Client: An arginine on a loop of my target, V-type ATP synthase subunit F from Synergistota, stands beside a largely hydrophobic site. How does my 63-residue minibinder meet it?

The target is: MKGFLISDNHDSLVLLRLAGIPGVEVHGPEETAAALEDVLANRPDVGVLVITEKAAAQVPAMVKTLRERGETPLLVEIPDRHGSMRQGDFLTRYIRDAIGVKIE

The starting binder is: SNEEIAADLATSIRELSVVIDALEKWRKRAPREDKADILEMIDRLARLKRAVIELLDEVRRRS

The predicted pose of the binder on its target:
Amino acid sequence: MKGFLISDNHDSLVLLRLAGIPGVEVHGPEETAAALEDVLANRPDVGVLVITEKAAAQVPAMVKTLRERGETPLLVEIPDRHGSMRQGDFLTRYIRDAIGVKIE
Amino acid sequence: SNEEIAADLATSIRELSVVIDALEKWRKRAPREDKADILEMIDRLARLKRAVIELLDEVRRRS
């Protein structure tokens, strides 16, 4: 059983990857729907599916259906990012370096 | 700025907290064969959250 992230935000992706949760970046309703469908069809080992509030808002009917099923994957919405920088991965690189992940 | 970094770290802590809380709730109801994997995910997320809290404290001390 594994986690997977569907995110409109690069910083959330890097953050959860540091905890071993892979993901995909999505923009708009078509990409978000396709990512959800792909997880459901092709990733049966995903037990918790994390999605950003902005991405979930793009596919409200699909989100409603998944929540009503009451089955895996468990859908978890995470809050939107406040005041992102133009170079969106700067802060997540800072976090990675500070927790001592040594990759050469 | 330090204020922007602190806000992003606080948001990261909230995101990690939401996922941890959901996993803790699921762990109680999950099939026995899944509980170890859920606990491992919680442990990794909790360690990361603790590190981000320490970074936030550091940033606030230096501002």

Consultant: That arginine is R81. The binder's first helix lies against it and runs across the target's strands, while the second touches the target's N-terminus and helices. Every structure and outcome here is computed by prediction, with nothing measured in a lab.

Client: What does E15->Y do? In the first helix, E15 forms a salt bridge with target R81, hydrogen-bonds to target S12 and touches target I78 and P79.

Consultant: The variant is predicted to bind much more weakly, with no reliable placement on the target. The ring is probably too bulky for this partly polar spot.

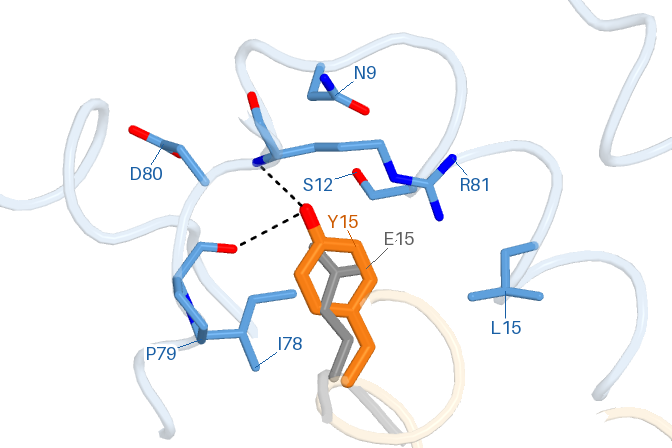
E15->Y is shown near target S12, I78, P79 and R81, with the old side chain gray, the new one orange and target residues blue. Here and below, any dashes link polar atoms that lie close in one sampled model; only those that persist from model to model count as bonds in the text.

Client: And D8->I + R44->H? Binder D8 has a backbone hydrogen bond with target R81 and touches target L91; R44, in the second helix, meets target A19.

Consultant: Predicted affinity decreases sharply. No trustworthy complex emerges, so the contacts cannot say which substitution is responsible.

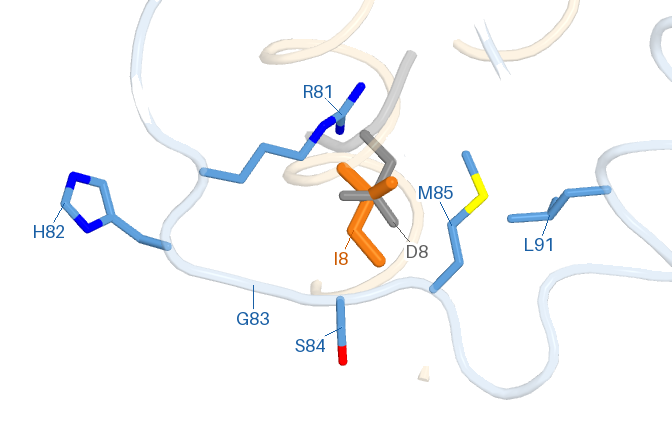
D8->I is shown near target R81, M85 and L91.

Client: What about V19->N + M41->Y? Binder V19 rests on target V50, and binder M41 on target K2 and V48.

Consultant: This pair is predicted to impair binding severely, leaving the binder's position uncertain. A polar asparagine may suit the hydrophobic strand poorly, though the tyrosine could also contribute.

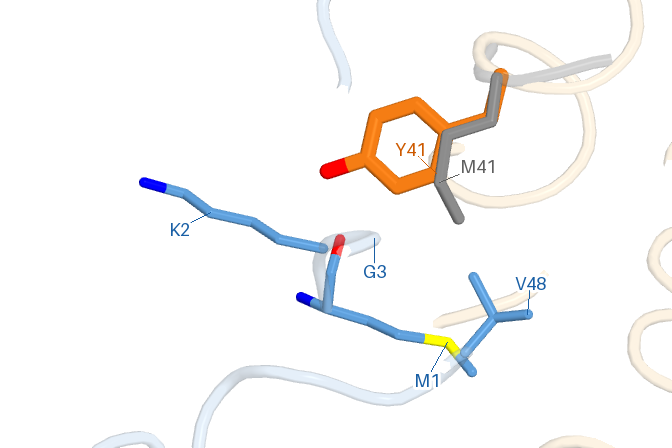
M41->Y is shown near target K2 and V48, with the variant laid onto the earlier design's pose.

Client: Suppose E15->Q replaces the glutamate that pairs with target R81?

Consultant: It is predicted to bind more tightly and becomes the best design so far. Q15 hydrogen-bonds to target S12, R81 and the backbone of P79, while still touching I78. Unlike glutamate, the similarly sized amide can donate hydrogen bonds, which plausibly outweighs the lost salt bridge.

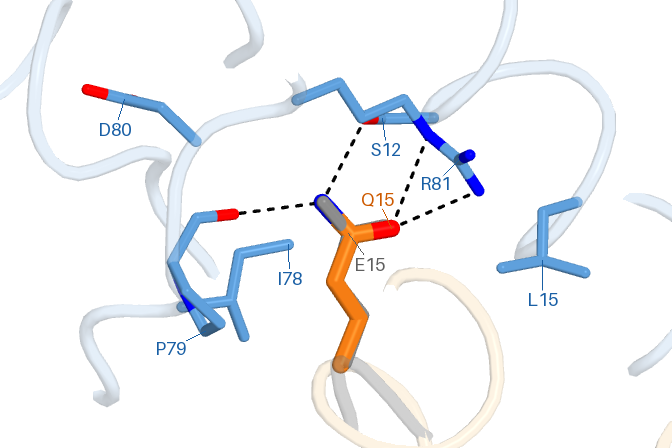
E15->Q is shown among target S12, I78, P79 and R81.

Client: On that design, what about S12->K + I38->L? Binder S12 touches target L15 and hydrogen-bonds to target R81; binder I38 touches target M1.

Consultant: Predicted affinity decreases greatly. L38 keeps its predecessor's contact, and K12 gains a salt bridge with target D11 and reaches target I95, but both binder positions 12 and 15 lose target R81. The long, positive lysine may disturb that polar network, although it is not tested alone.

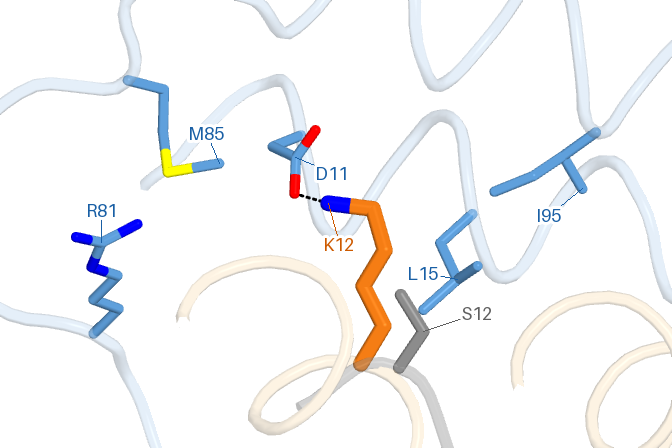
S12->K is shown near target D11, L15, R81 and I95.

Client: How does V19->L + K25->A fare? Binder V19 contacts target V50, while K25 has no lasting contact with the target.

Consultant: It is predicted to improve binding, and both substitutions carry forward. L19 spans target L16, V50 and V76, and binder V18 gains target P79. A25 stays off the interface, so fuller packing by leucine is a plausible reason, but the two effects are not separated.

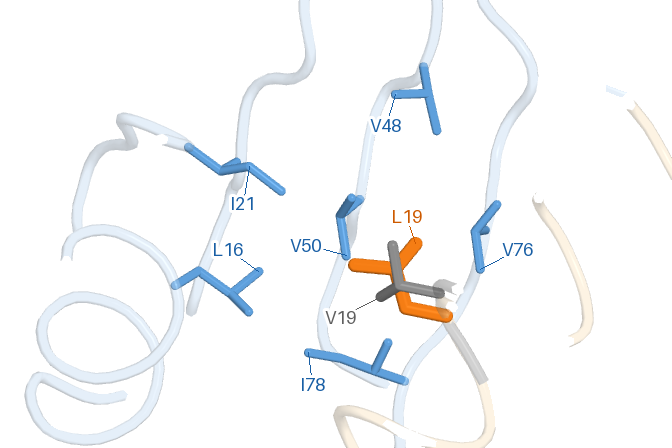
V19->L is shown among target L16, V50 and V76.

Client: And L48->A? This second-helix leucine lies against target L15 and L18.

Consultant: The variant is predicted to bind more weakly. Alanine makes no consistent contact, presumably being too short to reach those leucines.

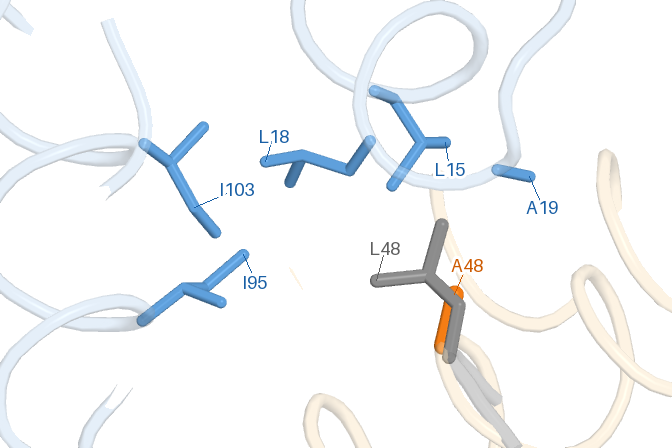
L48->A is shown opposite target L15, L18 and A19.

Client: What of D8->S + L16->Y? Binder D8 now has a salt bridge and backbone hydrogen bond with target R81, touches target Q87 and sits near the like-charged target D11. Binder L16 touches target L15.

Consultant: Predicted affinity decreases steeply. S8 keeps only the backbone bond, Y16 hydrogen-bonds to the backbone of target L15, and binder S12 and L48 lose that leucine. The ring may push the helices apart, though the missing salt bridge could matter too.

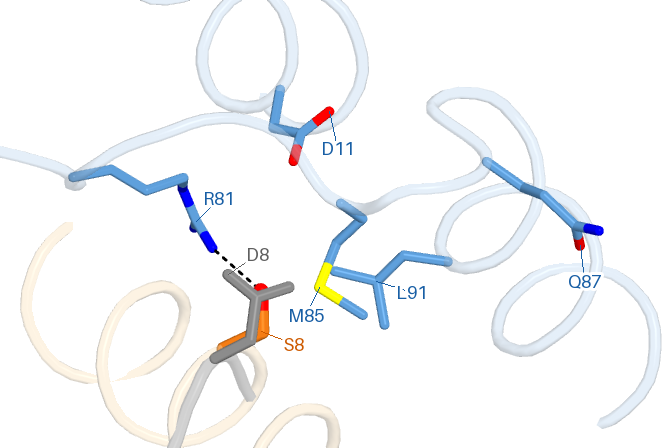
D8->S is shown near target D11, R81 and Q87.

Client: What happens with I5->E + W26->I? At opposite ends of the first helix, I5 touches target F90, and W26 covers target M1, G47 and L74.

Consultant: Predicted affinity increases, making this the best design so far. I26 retains only target L74. E5 keeps target F90 and both touches and hydrogen-bonds to target Y94, which binder V59 and R62 now also reach. Engaging that tyrosine may explain the gain, but neither substitution can take sole credit.

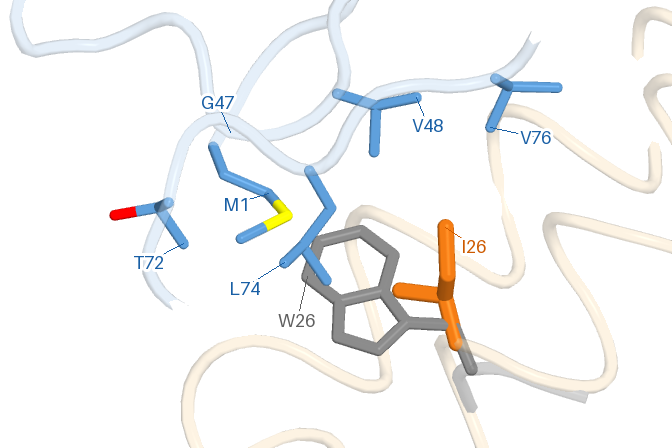
W26->I is shown near target M1, G47 and L74.

Client: From there, what about I26->Y + V59->T? The old residues touch target L74 and Y94, respectively.

Consultant: Predicted affinity is about the same, so neither is kept. Y26 still meets target L74, while T59 loses target Y94, suggesting that this particular contact is dispensable.

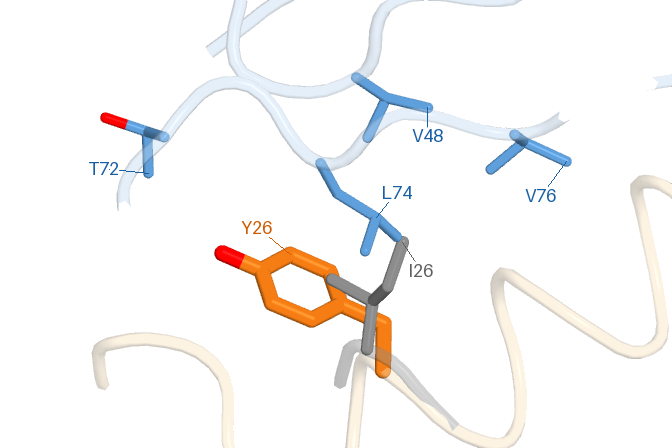
I26->Y is shown near target V48, T72 and L74.

Client: And L55->F? In the second helix, L55 nestles against target Y94, I95 and A98.

Consultant: Predicted binding is essentially unchanged, and leucine stays. F55 meets target F90 and Y94, while binder E5 and V59 stop packing against that tyrosine. One set of contacts seems to replace another.

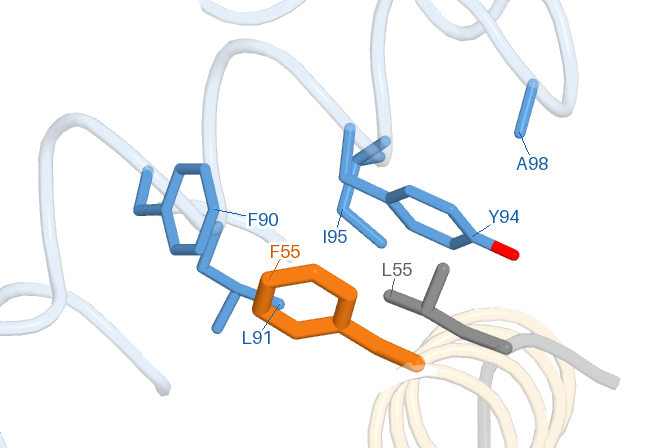
L55->F is shown among target F90, Y94, I95 and A98.

Client: What if L55->E puts a charge against those same residues?

Consultant: Again predicted affinity holds level, and the substitution is not adopted. E55 touches target F90 and forms a salt bridge with target R93, which may offset the lost hydrophobic packing.

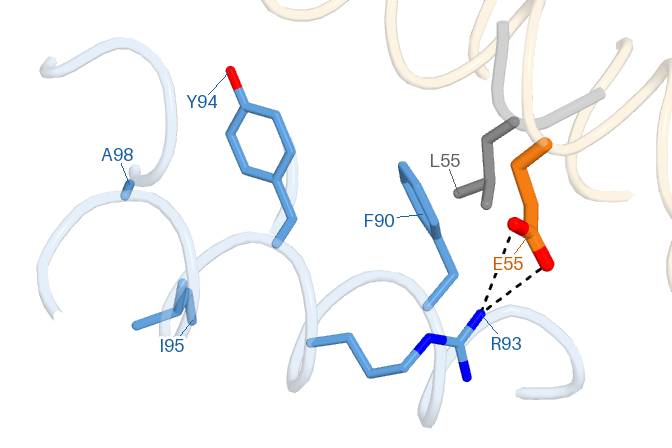
L55->E is shown near target F90, R93 and Y94.

Client: How about T11->V + E54->N? Binder T11 leans on target R81; binder E54 has no regular partner on the target.

Consultant: The variant is predicted to bind about as tightly and is set aside. V11 keeps the contact, probably because valine resembles threonine in shape, and N54 remains off the interface.

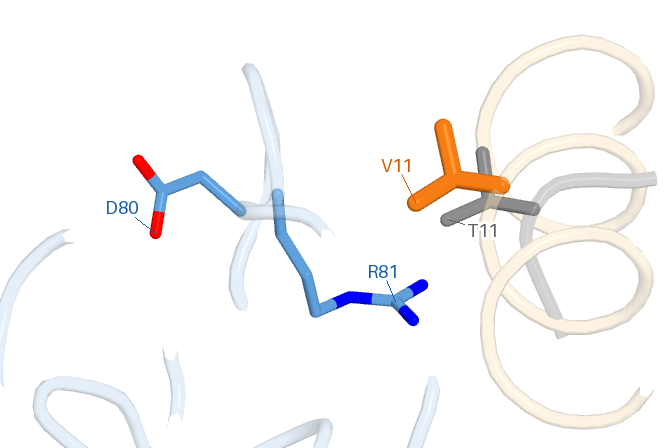
T11->V is shown beside target D80 and R81.

Client: And D8->E? In the best design so far, D8 has its backbone bond with target R81 and a salt bridge with target R86.

Consultant: There is no appreciable change in predicted affinity, so aspartate remains. E8 keeps the backbone bond and moves its salt bridge to target R81, apparently an even trade.

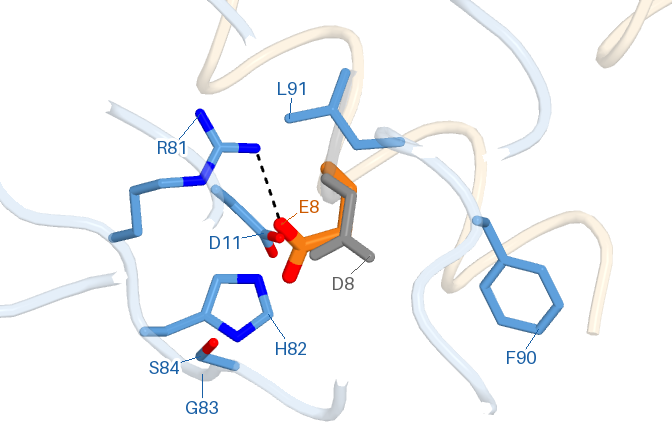
D8->E is shown near target D11, R81 and F90.

Client: What does L16->E do, where the binder's leucine meets target L15?

Consultant: It is predicted to impair binding greatly. E16 only grazes target L15, binder D8 loses its backbone bond, and binder E5 loses its packing against target F90 and Y94. A charge in this hydrophobic spot probably unsettles the helix's fit.

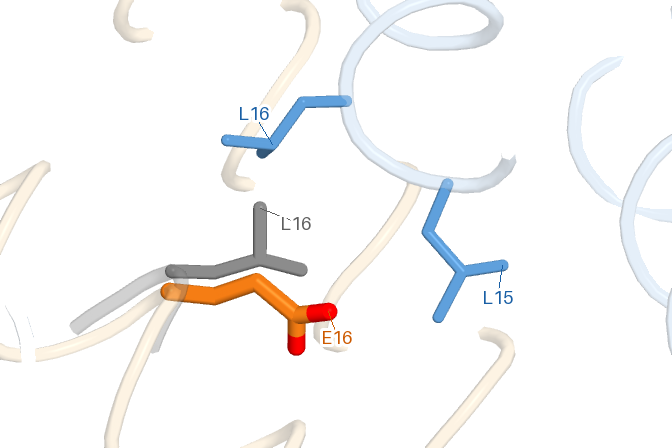
L16->E is shown beside target L15 and L16.

Client: And L16->W + R62->M? That replaces the same leucine, plus the arginine that hydrogen-bonds to target Y94.

Consultant: This variant is predicted to bind far more weakly. W16 still touches target L15, but binder S12 no longer does, binder E5 loses its packing, and M62 makes no stable contact. Excess bulk at position 16 would fit the tyrosine result, though the lost hydrogen bond may contribute.

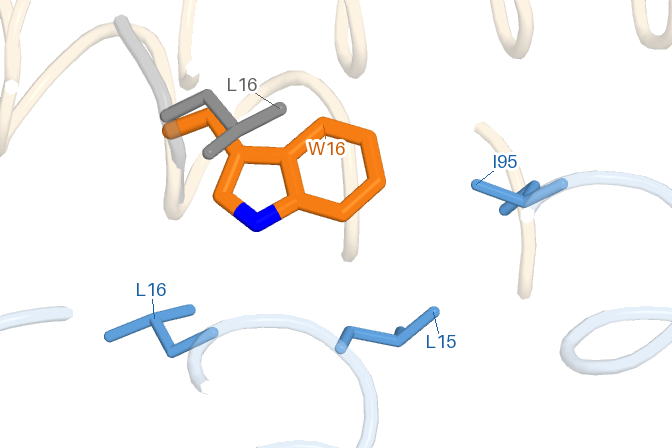
L16->W is shown near target L15, L16 and I95.

Client: What about E4->L + R14->K? Binder E4 just brushes target R86, and binder R14 rests on target P79.

Consultant: Predicted affinity stays much the same, and neither carries forward. L4 skims target Q87 and K14 preserves the proline contact, so these positions seem tolerant.

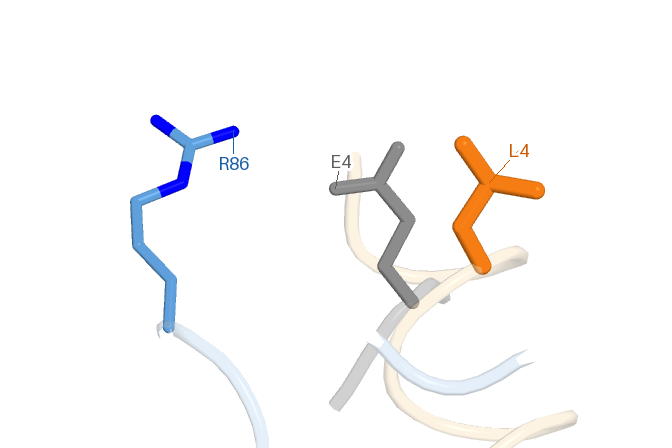
E4->L is shown near target R86.

Client: And S12->Y + L19->Y? Binder S12 contacts target L15 and R81, and binder L19 sits among target L16, V50 and V76.

Consultant: Predicted affinity decreases drastically, and no dependable arrangement is found. Either site may lack room for a ring.

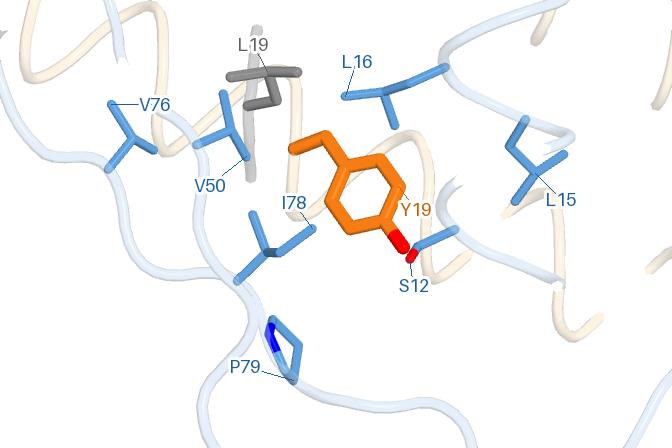
L19->Y is shown among target L16, V50, V76 and I78.

Client: Which design is best overall?

Consultant: The one carrying I5->E + E15->Q + V19->L + K25->A + W26->I. It is predicted to bind much more tightly than the start, with a confidently modelled interface.

Its sequence is: SNEEEAADLATSIRQLSVLIDALEAIRKRAPREDKADILEMIDRLARLKRAVIELLDEVRRRS

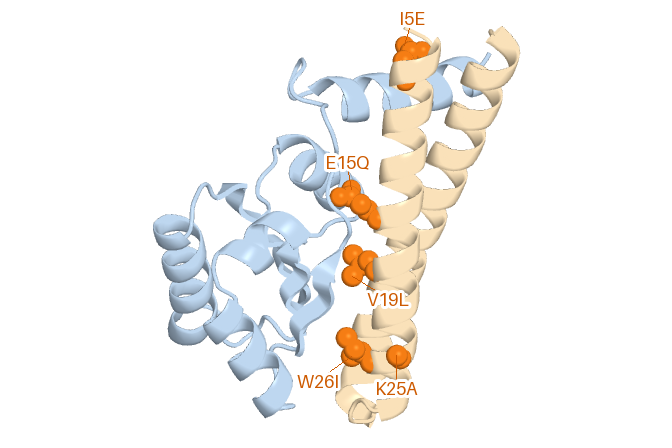
The whole final complex is shown with the target pale blue, the binder pale orange and side chains that differ from the start as orange spheres.

Client: So what does this target want from a binder?

Consultant: The predictions favor an aliphatic core beside a compact polar network. Binder L16 and L48 cover target L15, and binder L19 reaches target L16, V50 and V76. Alongside, binder S12 and Q15 hydrogen-bond to target R81, with the glutamine also bonding to the backbone of target P79. That glutamine is the only gain traced to a single substitution.

Toward the edge, the favored design surrounds target Y94 with binder E5, L55, V59 and R62, although 55 and 59 accept other side chains. Binder position 8 takes either acidic residue, and positions 4, 11, 14, 26 and 54 appear flexible in choice.

The predictions argue against tyrosine at binder position 15, a negative charge at 16 and trimming 48 to alanine. With less certainty, since the substitutions come in pairs, they also disfavor aromatic rings at 12, 16 and 19, lysine at 12, asparagine at 19 and removing the acid at 8.